Engineer: The target is a quercetin dioxygenase-like cupin family protein from bacteria: MAEQSKVIRARGYRWEGVPHKAYKTEGSHFHGITRQTLLGEDGTQSALNHQTRYFEIAPGGYSSLERHEHTHTVVILRGEGELVLGRELHRIAAHDCIYIAPQTFHQFHATGDEPLGFLCIVDRERDRPHLPDEQELAELRALPGVGDRVRT

The starting design is a 72-residue minibinder: QSFTYRQLYDFFDANYDRFMERLRQRQQQQDPEEAFEEELDELAEEFIQQEGVSQGDLELALQLLADLFNPI

Where do they meet?

Analyst: The binder's helix 1 lies along the target loop from Arg128 to Pro132, and helix 3 runs past target Tyr23, Lys24 and Phe30. The binder's tail tucks Ile72 among target Ile33, Phe55, Phe108 and Phe118. All structures and binding effects here, however plausible, are computed rather than measured.

Engineer: Is the E33A+Q55R+L60A variant an improvement over the start?

Analyst: Yes, a predicted improvement, and it becomes the working design. In helix 3, binder Leu60 lies against target Lys24 and Glu26, while the smaller alanine reaches only Lys24. Binder Gln1 trades target Glu26 for hydrogen bonds to Lys24 and the Gly27 backbone. Binder positions 33 and 55 make no lasting contact before or after, so the source of the gain is unclear.

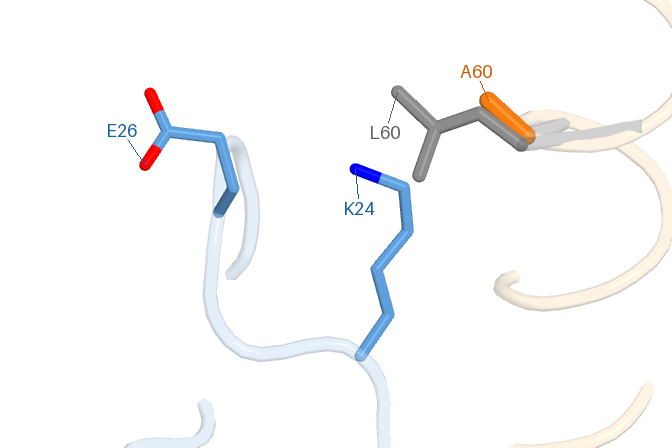
L60A beside target Lys24 and Glu26, with the old side chain gray, the new one orange and target residues blue. In every panel, a dashed line is a polar contact in that particular model; the description keeps to bonds found in a majority of the models.

Engineer: Is Y16D+N70Y+I72V a stronger binder than the working design, or a weaker one?

Analyst: A much weaker one, as modelled. Binder Asp16 forms a salt bridge with target Arg128, but the tail lets go. Val72 loses isoleucine's hydrophobic pocket, and Tyr70 gives up target Tyr23 and Arg35, merely grazing Arg126. The lost anchor probably outweighs the new charge pair.

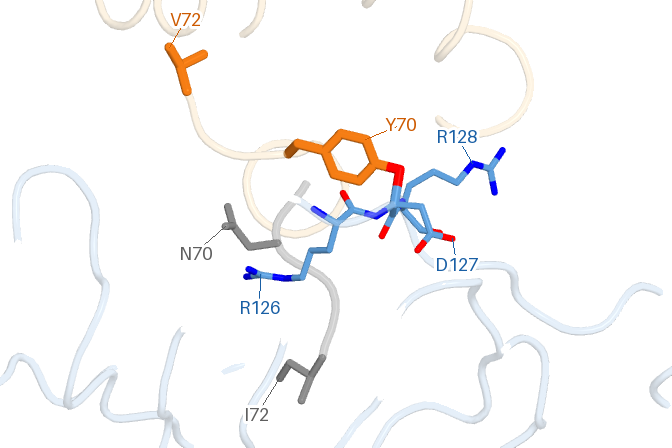
I72V and N70Y near target Arg126, Asp127 and Arg128, with the old binder laid onto the new pose.

Engineer: Can Y9D+Y16W+F69L+I72L be regarded as beneficial?

Analyst: No, it is predicted to be highly detrimental. It replaces binder Tyr9, which hydrogen-bonds to the target Pro129 backbone, along with the pocket-filling Ile72 and the rings beside target Arg128 and Arg126. The variant cannot be placed reliably, so its contacts offer no explanation.

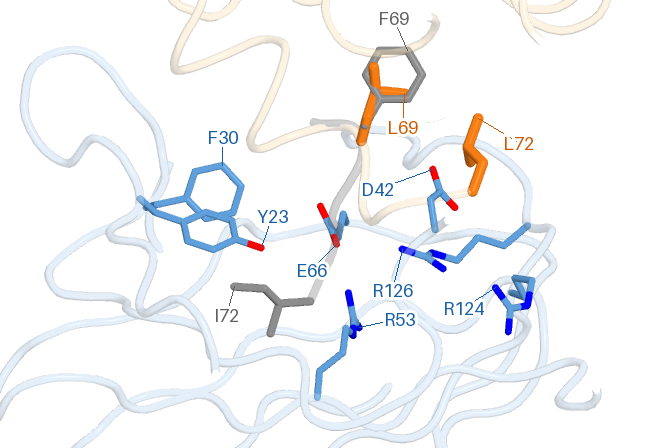
I72L and F69L laid onto the earlier design's pose, near target Tyr23, Phe30, Arg53 and Arg126.

Engineer: Does Y16F+D17I+P71G improve on the working design?

Analyst: No, it is predicted to be on par, and is not kept. Binder Phe16 still rests on target Arg128, and Ile17 replaces a residue that hardly reaches it. In the tail, Gly71 loses proline's contact with target Pro129 but keeps the backbone hydrogen bond to Arg53. The tyrosine hydroxyl and proline ring seem dispensable in this combination.

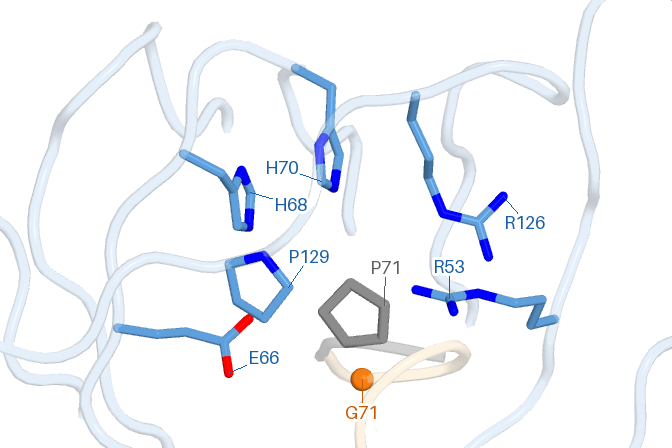
P71G among target Arg53, His70 and Pro129.

Engineer: Which better describes D13S+A66D+D67A, stronger or weaker?

Analyst: Stronger in the predictions, and all three edits carry forward. In helix 3, Ala66 has no stable partner, whereas Asp66 forms salt bridges with target Lys21 and Arg35 and a hydrogen bond to Tyr23. Binder Ala67 loses a bond to the target Lys24 backbone but nestles against Tyr23 and Phe30. Binder Ser13 holds target Arg128 by a hydrogen bond instead of a salt bridge. Moving the helix 3 carboxylate between two positive side chains plausibly helps, though no edit is isolated.

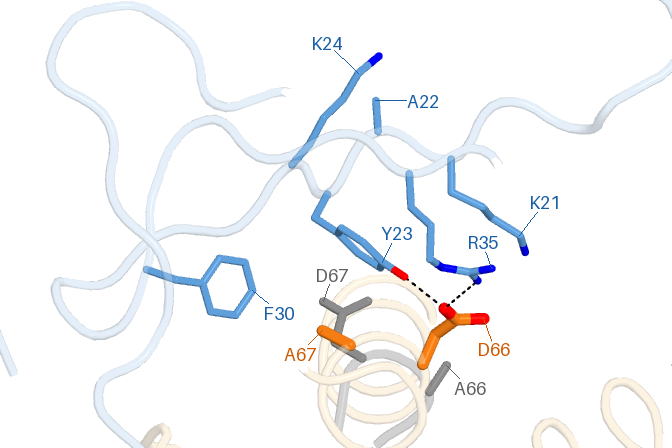
D67A and A66D facing target Lys21, Tyr23, Phe30 and Arg35.

Engineer: Is Q1L+E46Q+L62K+L64D beneficial for engaging the target?

Analyst: Yes, it is computed to be beneficial, and it becomes the working design. Binder Leu64 leans on target Thr25 and Phe30, while Asp64 makes a salt bridge with Lys24 and a hydrogen bond to Ser28. This largely polar target loop may suit a carboxylate better than a hydrocarbon. The other edits could contribute, but binder Leu1 only skims the target, and Gln46 and Lys62 have no steady contact.

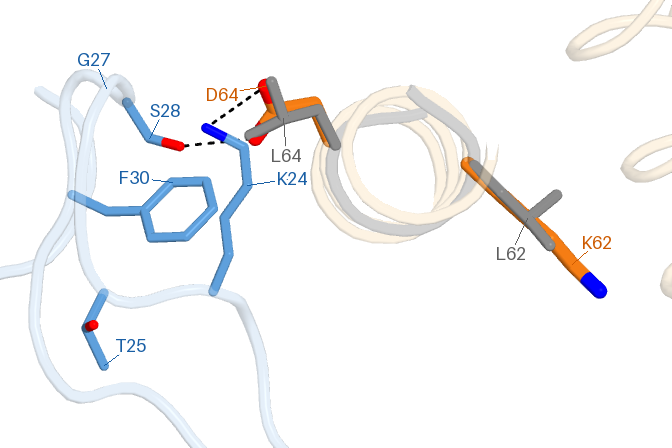
L64D and L62K with target Lys24, Thr25, Ser28 and Phe30.

Engineer: Is Y9L+F12L+A60V an improvement?

Analyst: No, a large predicted step backward. In helix 1, Leu9 still touches target Leu131 but cannot make tyrosine's hydrogen bonds to Arg128 and the Pro129 backbone. Binder Leu12 scarcely reaches the surface that phenylalanine covers, and binder Val60 and Asp64 both lose target Lys24. Hydrophobicity alone seems a poor substitute for the rings.

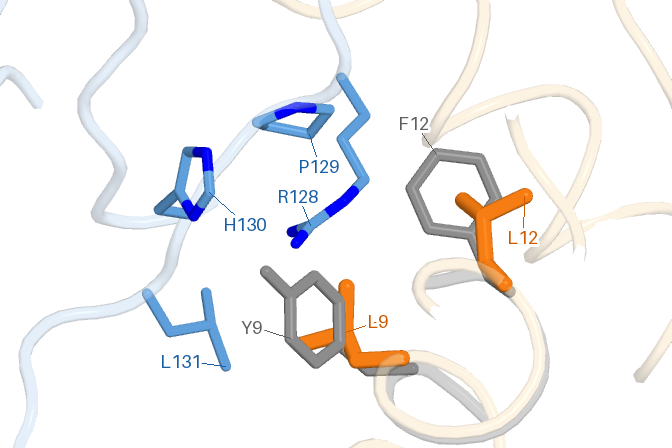
Y9L and F12L along target Arg128 to Leu131.

Engineer: Does R24D+D66S+N70Q make a stronger binder or a weaker one?

Analyst: A far weaker one, by prediction. Binder Ser66, short and neutral, loses target Lys21, Arg35 and Tyr23, and binder Asp24 drops a faint contact with target Glu125. The tail's Gln70 adds hydrogen bonds to target Arg53 and Arg126, which apparently cannot repay the missing salt bridges.

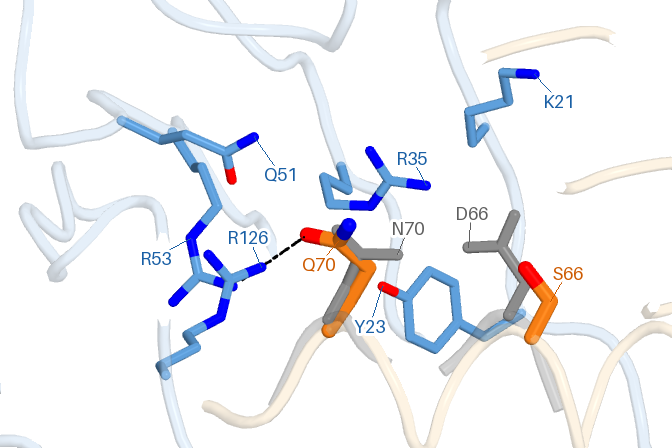
N70Q and D66S with target Lys21, Arg35, Arg53 and Arg126.

Engineer: Can Y16F+R24Y+L68Y be called beneficial?

Analyst: No, it is modelled as strongly detrimental. Binder Phe16 stays on target Arg128 but lacks the hydrogen bond that Tyr16 now makes to the target Arg126 backbone. Binder Tyr24 finds no partner, and Tyr68 only brushes the target. Since Y16F is tolerated in the earlier variant, these contacts do not explain so large a loss.

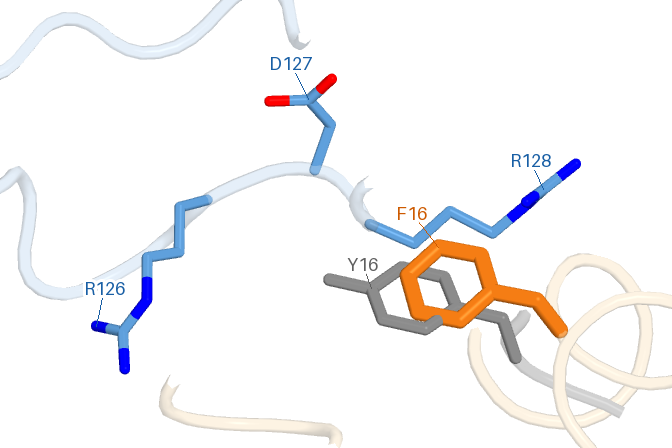
Y16F beside target Arg126, Asp127 and Arg128.

Engineer: Does P32N+A33H+E37Q+D66W improve binding?

Analyst: No, the prediction is a big step backward. In helix 2, Asn32 keeps target Asp42, but His33 loses target Glu41 and Asp42, and Gln37 loses a salt bridge to target Lys21. Binder Trp66 lies against target Lys21 and Tyr23 without aspartate's charge pairing. Removing both acidic partners of that lysine is a likely cost.

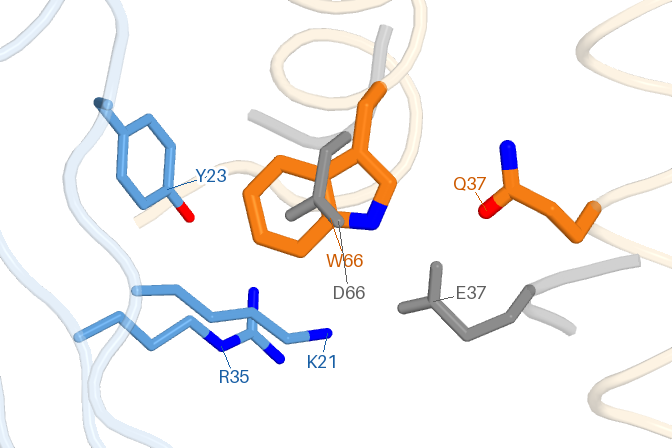
D66W and E37Q near target Lys21, Tyr23 and Arg35.

Engineer: Is Y16W+D31Q+N70W+I72Q stronger or weaker?

Analyst: Weaker, as computed. Binder Trp70 spreads from target Arg35 onto Thr37, Glu41, Gln51 and Arg53. However, binder Gln72 brings a polar amide into the pocket and loses target Phe108 and Phe118, plus the backbone bonds to target Glu66, His72 and His106. Binder Trp16 and Gln31 also give up hydrogen bonds. Broader packing seems not to compensate.

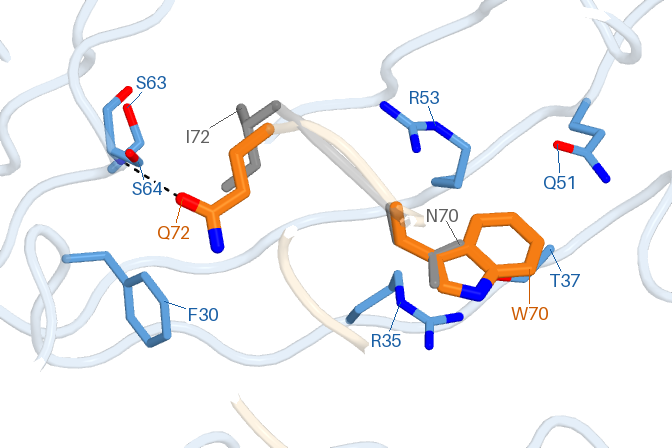
I72Q and N70W with target Phe30, Arg35, Arg53 and Ser64.

Engineer: Does Y9F+N70W+I72H benefit engagement?

Analyst: No, it is expected to be detrimental. Binder Trp70 makes the same broad contact, but the histidine replacing Ile72 touches only target Phe55, Ser63 and Ser64. Binder Phe9 rests on target His130 and Leu131 without tyrosine's hydrogen bonds. Either the poorer pocket fit or the missing hydroxyl could matter.

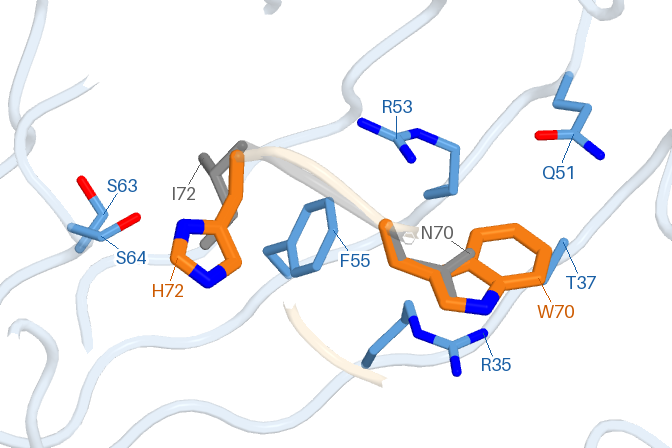
I72H and N70W with target Arg35, Arg53, Phe55 and Ser63.

Engineer: Is Y5T+F69M+I72V an improvement over the working design?

Analyst: No, a predicted step backward. Binder Val72 stays in the pocket this time but, a carbon shorter, misses target Ile33. In helix 1, Thr5 keeps target Ser28 and His29 while losing tyrosine's reach to Phe30 and Leu131. Binder Met69 retains its backbone bond to target Arg126, so the two smaller side chains are the likelier causes.

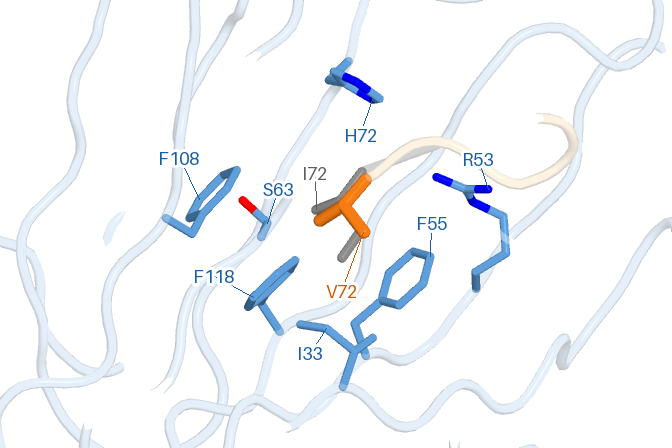
I72V among target Ile33, Phe55, Phe108 and Phe118.

Engineer: Which describes Y5L+F12Y+D66T, a stronger binder or a weaker one?

Analyst: A much weaker one in the predictions. Binder Tyr12 preserves the packing against target Arg128 and Pro129, but binder Leu5 loses target Ser28 and Phe30. Binder Thr66 keeps none of aspartate's contacts, which again suggests that the charge matters there.

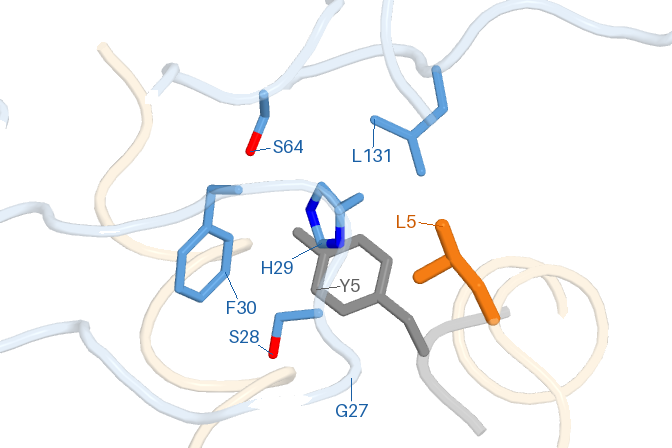
Y5L beside target Ser28, His29, Phe30 and Leu131.

Engineer: Can Y5Q+Y16D+I72K be regarded as beneficial?

Analyst: No, it is computed to be severely detrimental. No trustworthy pose emerges, so the new contacts are unknown. A charged lysine would plausibly resist the hydrophobic pocket that holds binder Ile72, and helix 1 also loses two rings that lie against the target.

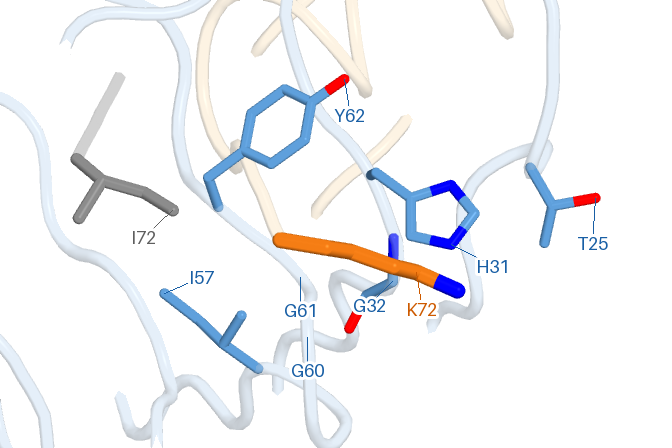
I72K laid onto the earlier design's pose, with target Thr25, His31, Ile57 and Tyr62.

Engineer: Does R6G+F12D+Q63L improve on the working design?

Analyst: No, it is modelled as a major step backward. Binder Gly6 loses target Leu131 and may loosen helix 1. Binder Asp12 gives up the ring's packing without pairing with target Arg128. In helix 3, Leu63 touches target Lys24 but cannot hydrogen-bond to its backbone as glutamine does. All three may contribute.

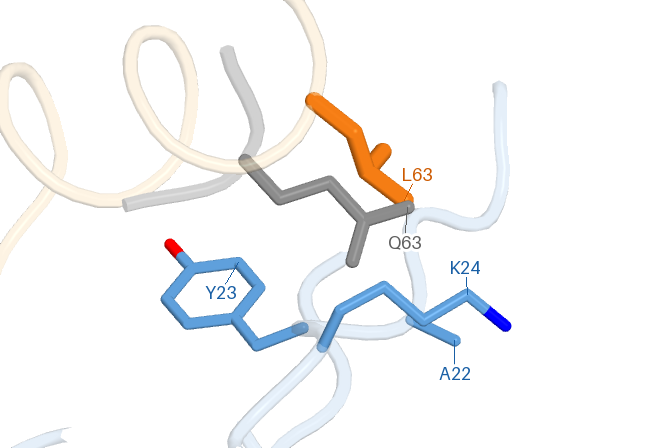
Q63L beside target Ala22, Tyr23 and Lys24.

Engineer: Is Y9H+D31E+P71V stronger or weaker?

Analyst: Far weaker, by prediction. Binder Val71 meets target Tyr23, Ile33 and Phe55, abandoning Pro129 and the backbone bond to Arg53, which suggests a displaced tail. Binder His9 bonds to the target backbone but no longer to Arg128, and the longer Glu31 in the binder's loop loses target Asp42 and Gly43.

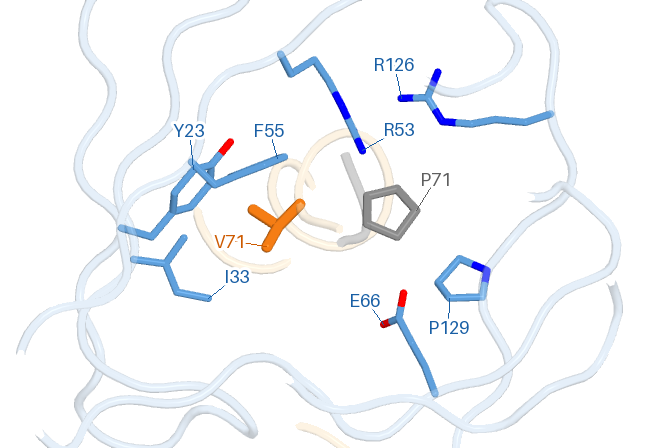
P71V with target Tyr23, Ile33, Arg53 and Phe55.

Engineer: Is R6V+A60W+P71Y beneficial?

Analyst: No, it is predicted to be detrimental. Binder Trp60 covers target Lys24 to Glu26, and binder Tyr71 reaches target His68, His70 and Arg126 to Pro129. Yet position 71 loses its bond to target Arg53, binder Val6 leaves target Leu131, and binder Glu37 loses its salt bridge. The bulky rings may gain surface at the expense of fit elsewhere.

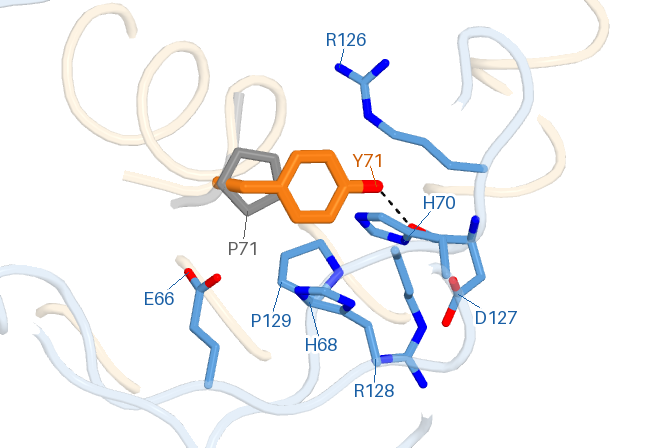
P71Y among target His68, His70 and Arg126 to Pro129.

Engineer: Which design is best overall?

Analyst: The one combining E33A+Q55R+L60A, D13S+A66D+D67A and Q1L+E46Q+L62K+L64D. It is predicted to bind far better than the start, with a confidently modelled interface: LSFTYRQLYDFFSANYDRFMERLRQRQQQQDPAEAFEEELDELAEQFIQQEGVSRGDLEAAKQDLDALFNPI

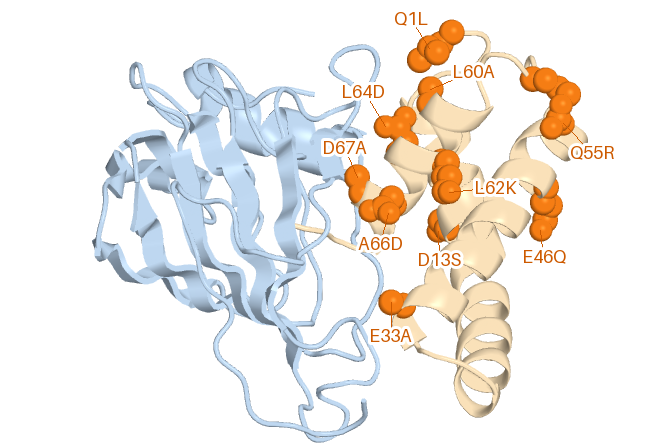
The final complex, with the target pale blue, the binder pale orange and side chains that differ from the start as orange spheres.

Engineer: What does this target want from a binder?

Analyst: The edits come in groups, so each preference is an inference. The predictions favor acids facing the target's basic residues: binder Asp66 between Lys21 and Arg35, binder Glu37 at Lys21, and binder Asp64 at Lys24. Around them, the binder does well with small alanines at 60 and 67, a hydrogen-bonding Gln63, and Asp31 to Ala33 resting on the target's Glu41 to Gly43 loop.

On helix 1, they favor aromatic rings at 5, 9, 12 and 16, with tyrosine's hydroxyl at 9. In the tail, they favor Asn70, proline or possibly glycine at 71, and Ile72 filling the hydrophobic pocket.

They weigh against neutralizing binder Asp66, stripping the helix 1 rings, putting a smaller, polar or charged residue at 72, and adding bulk at 60, 70 or 71 merely to touch more of the target.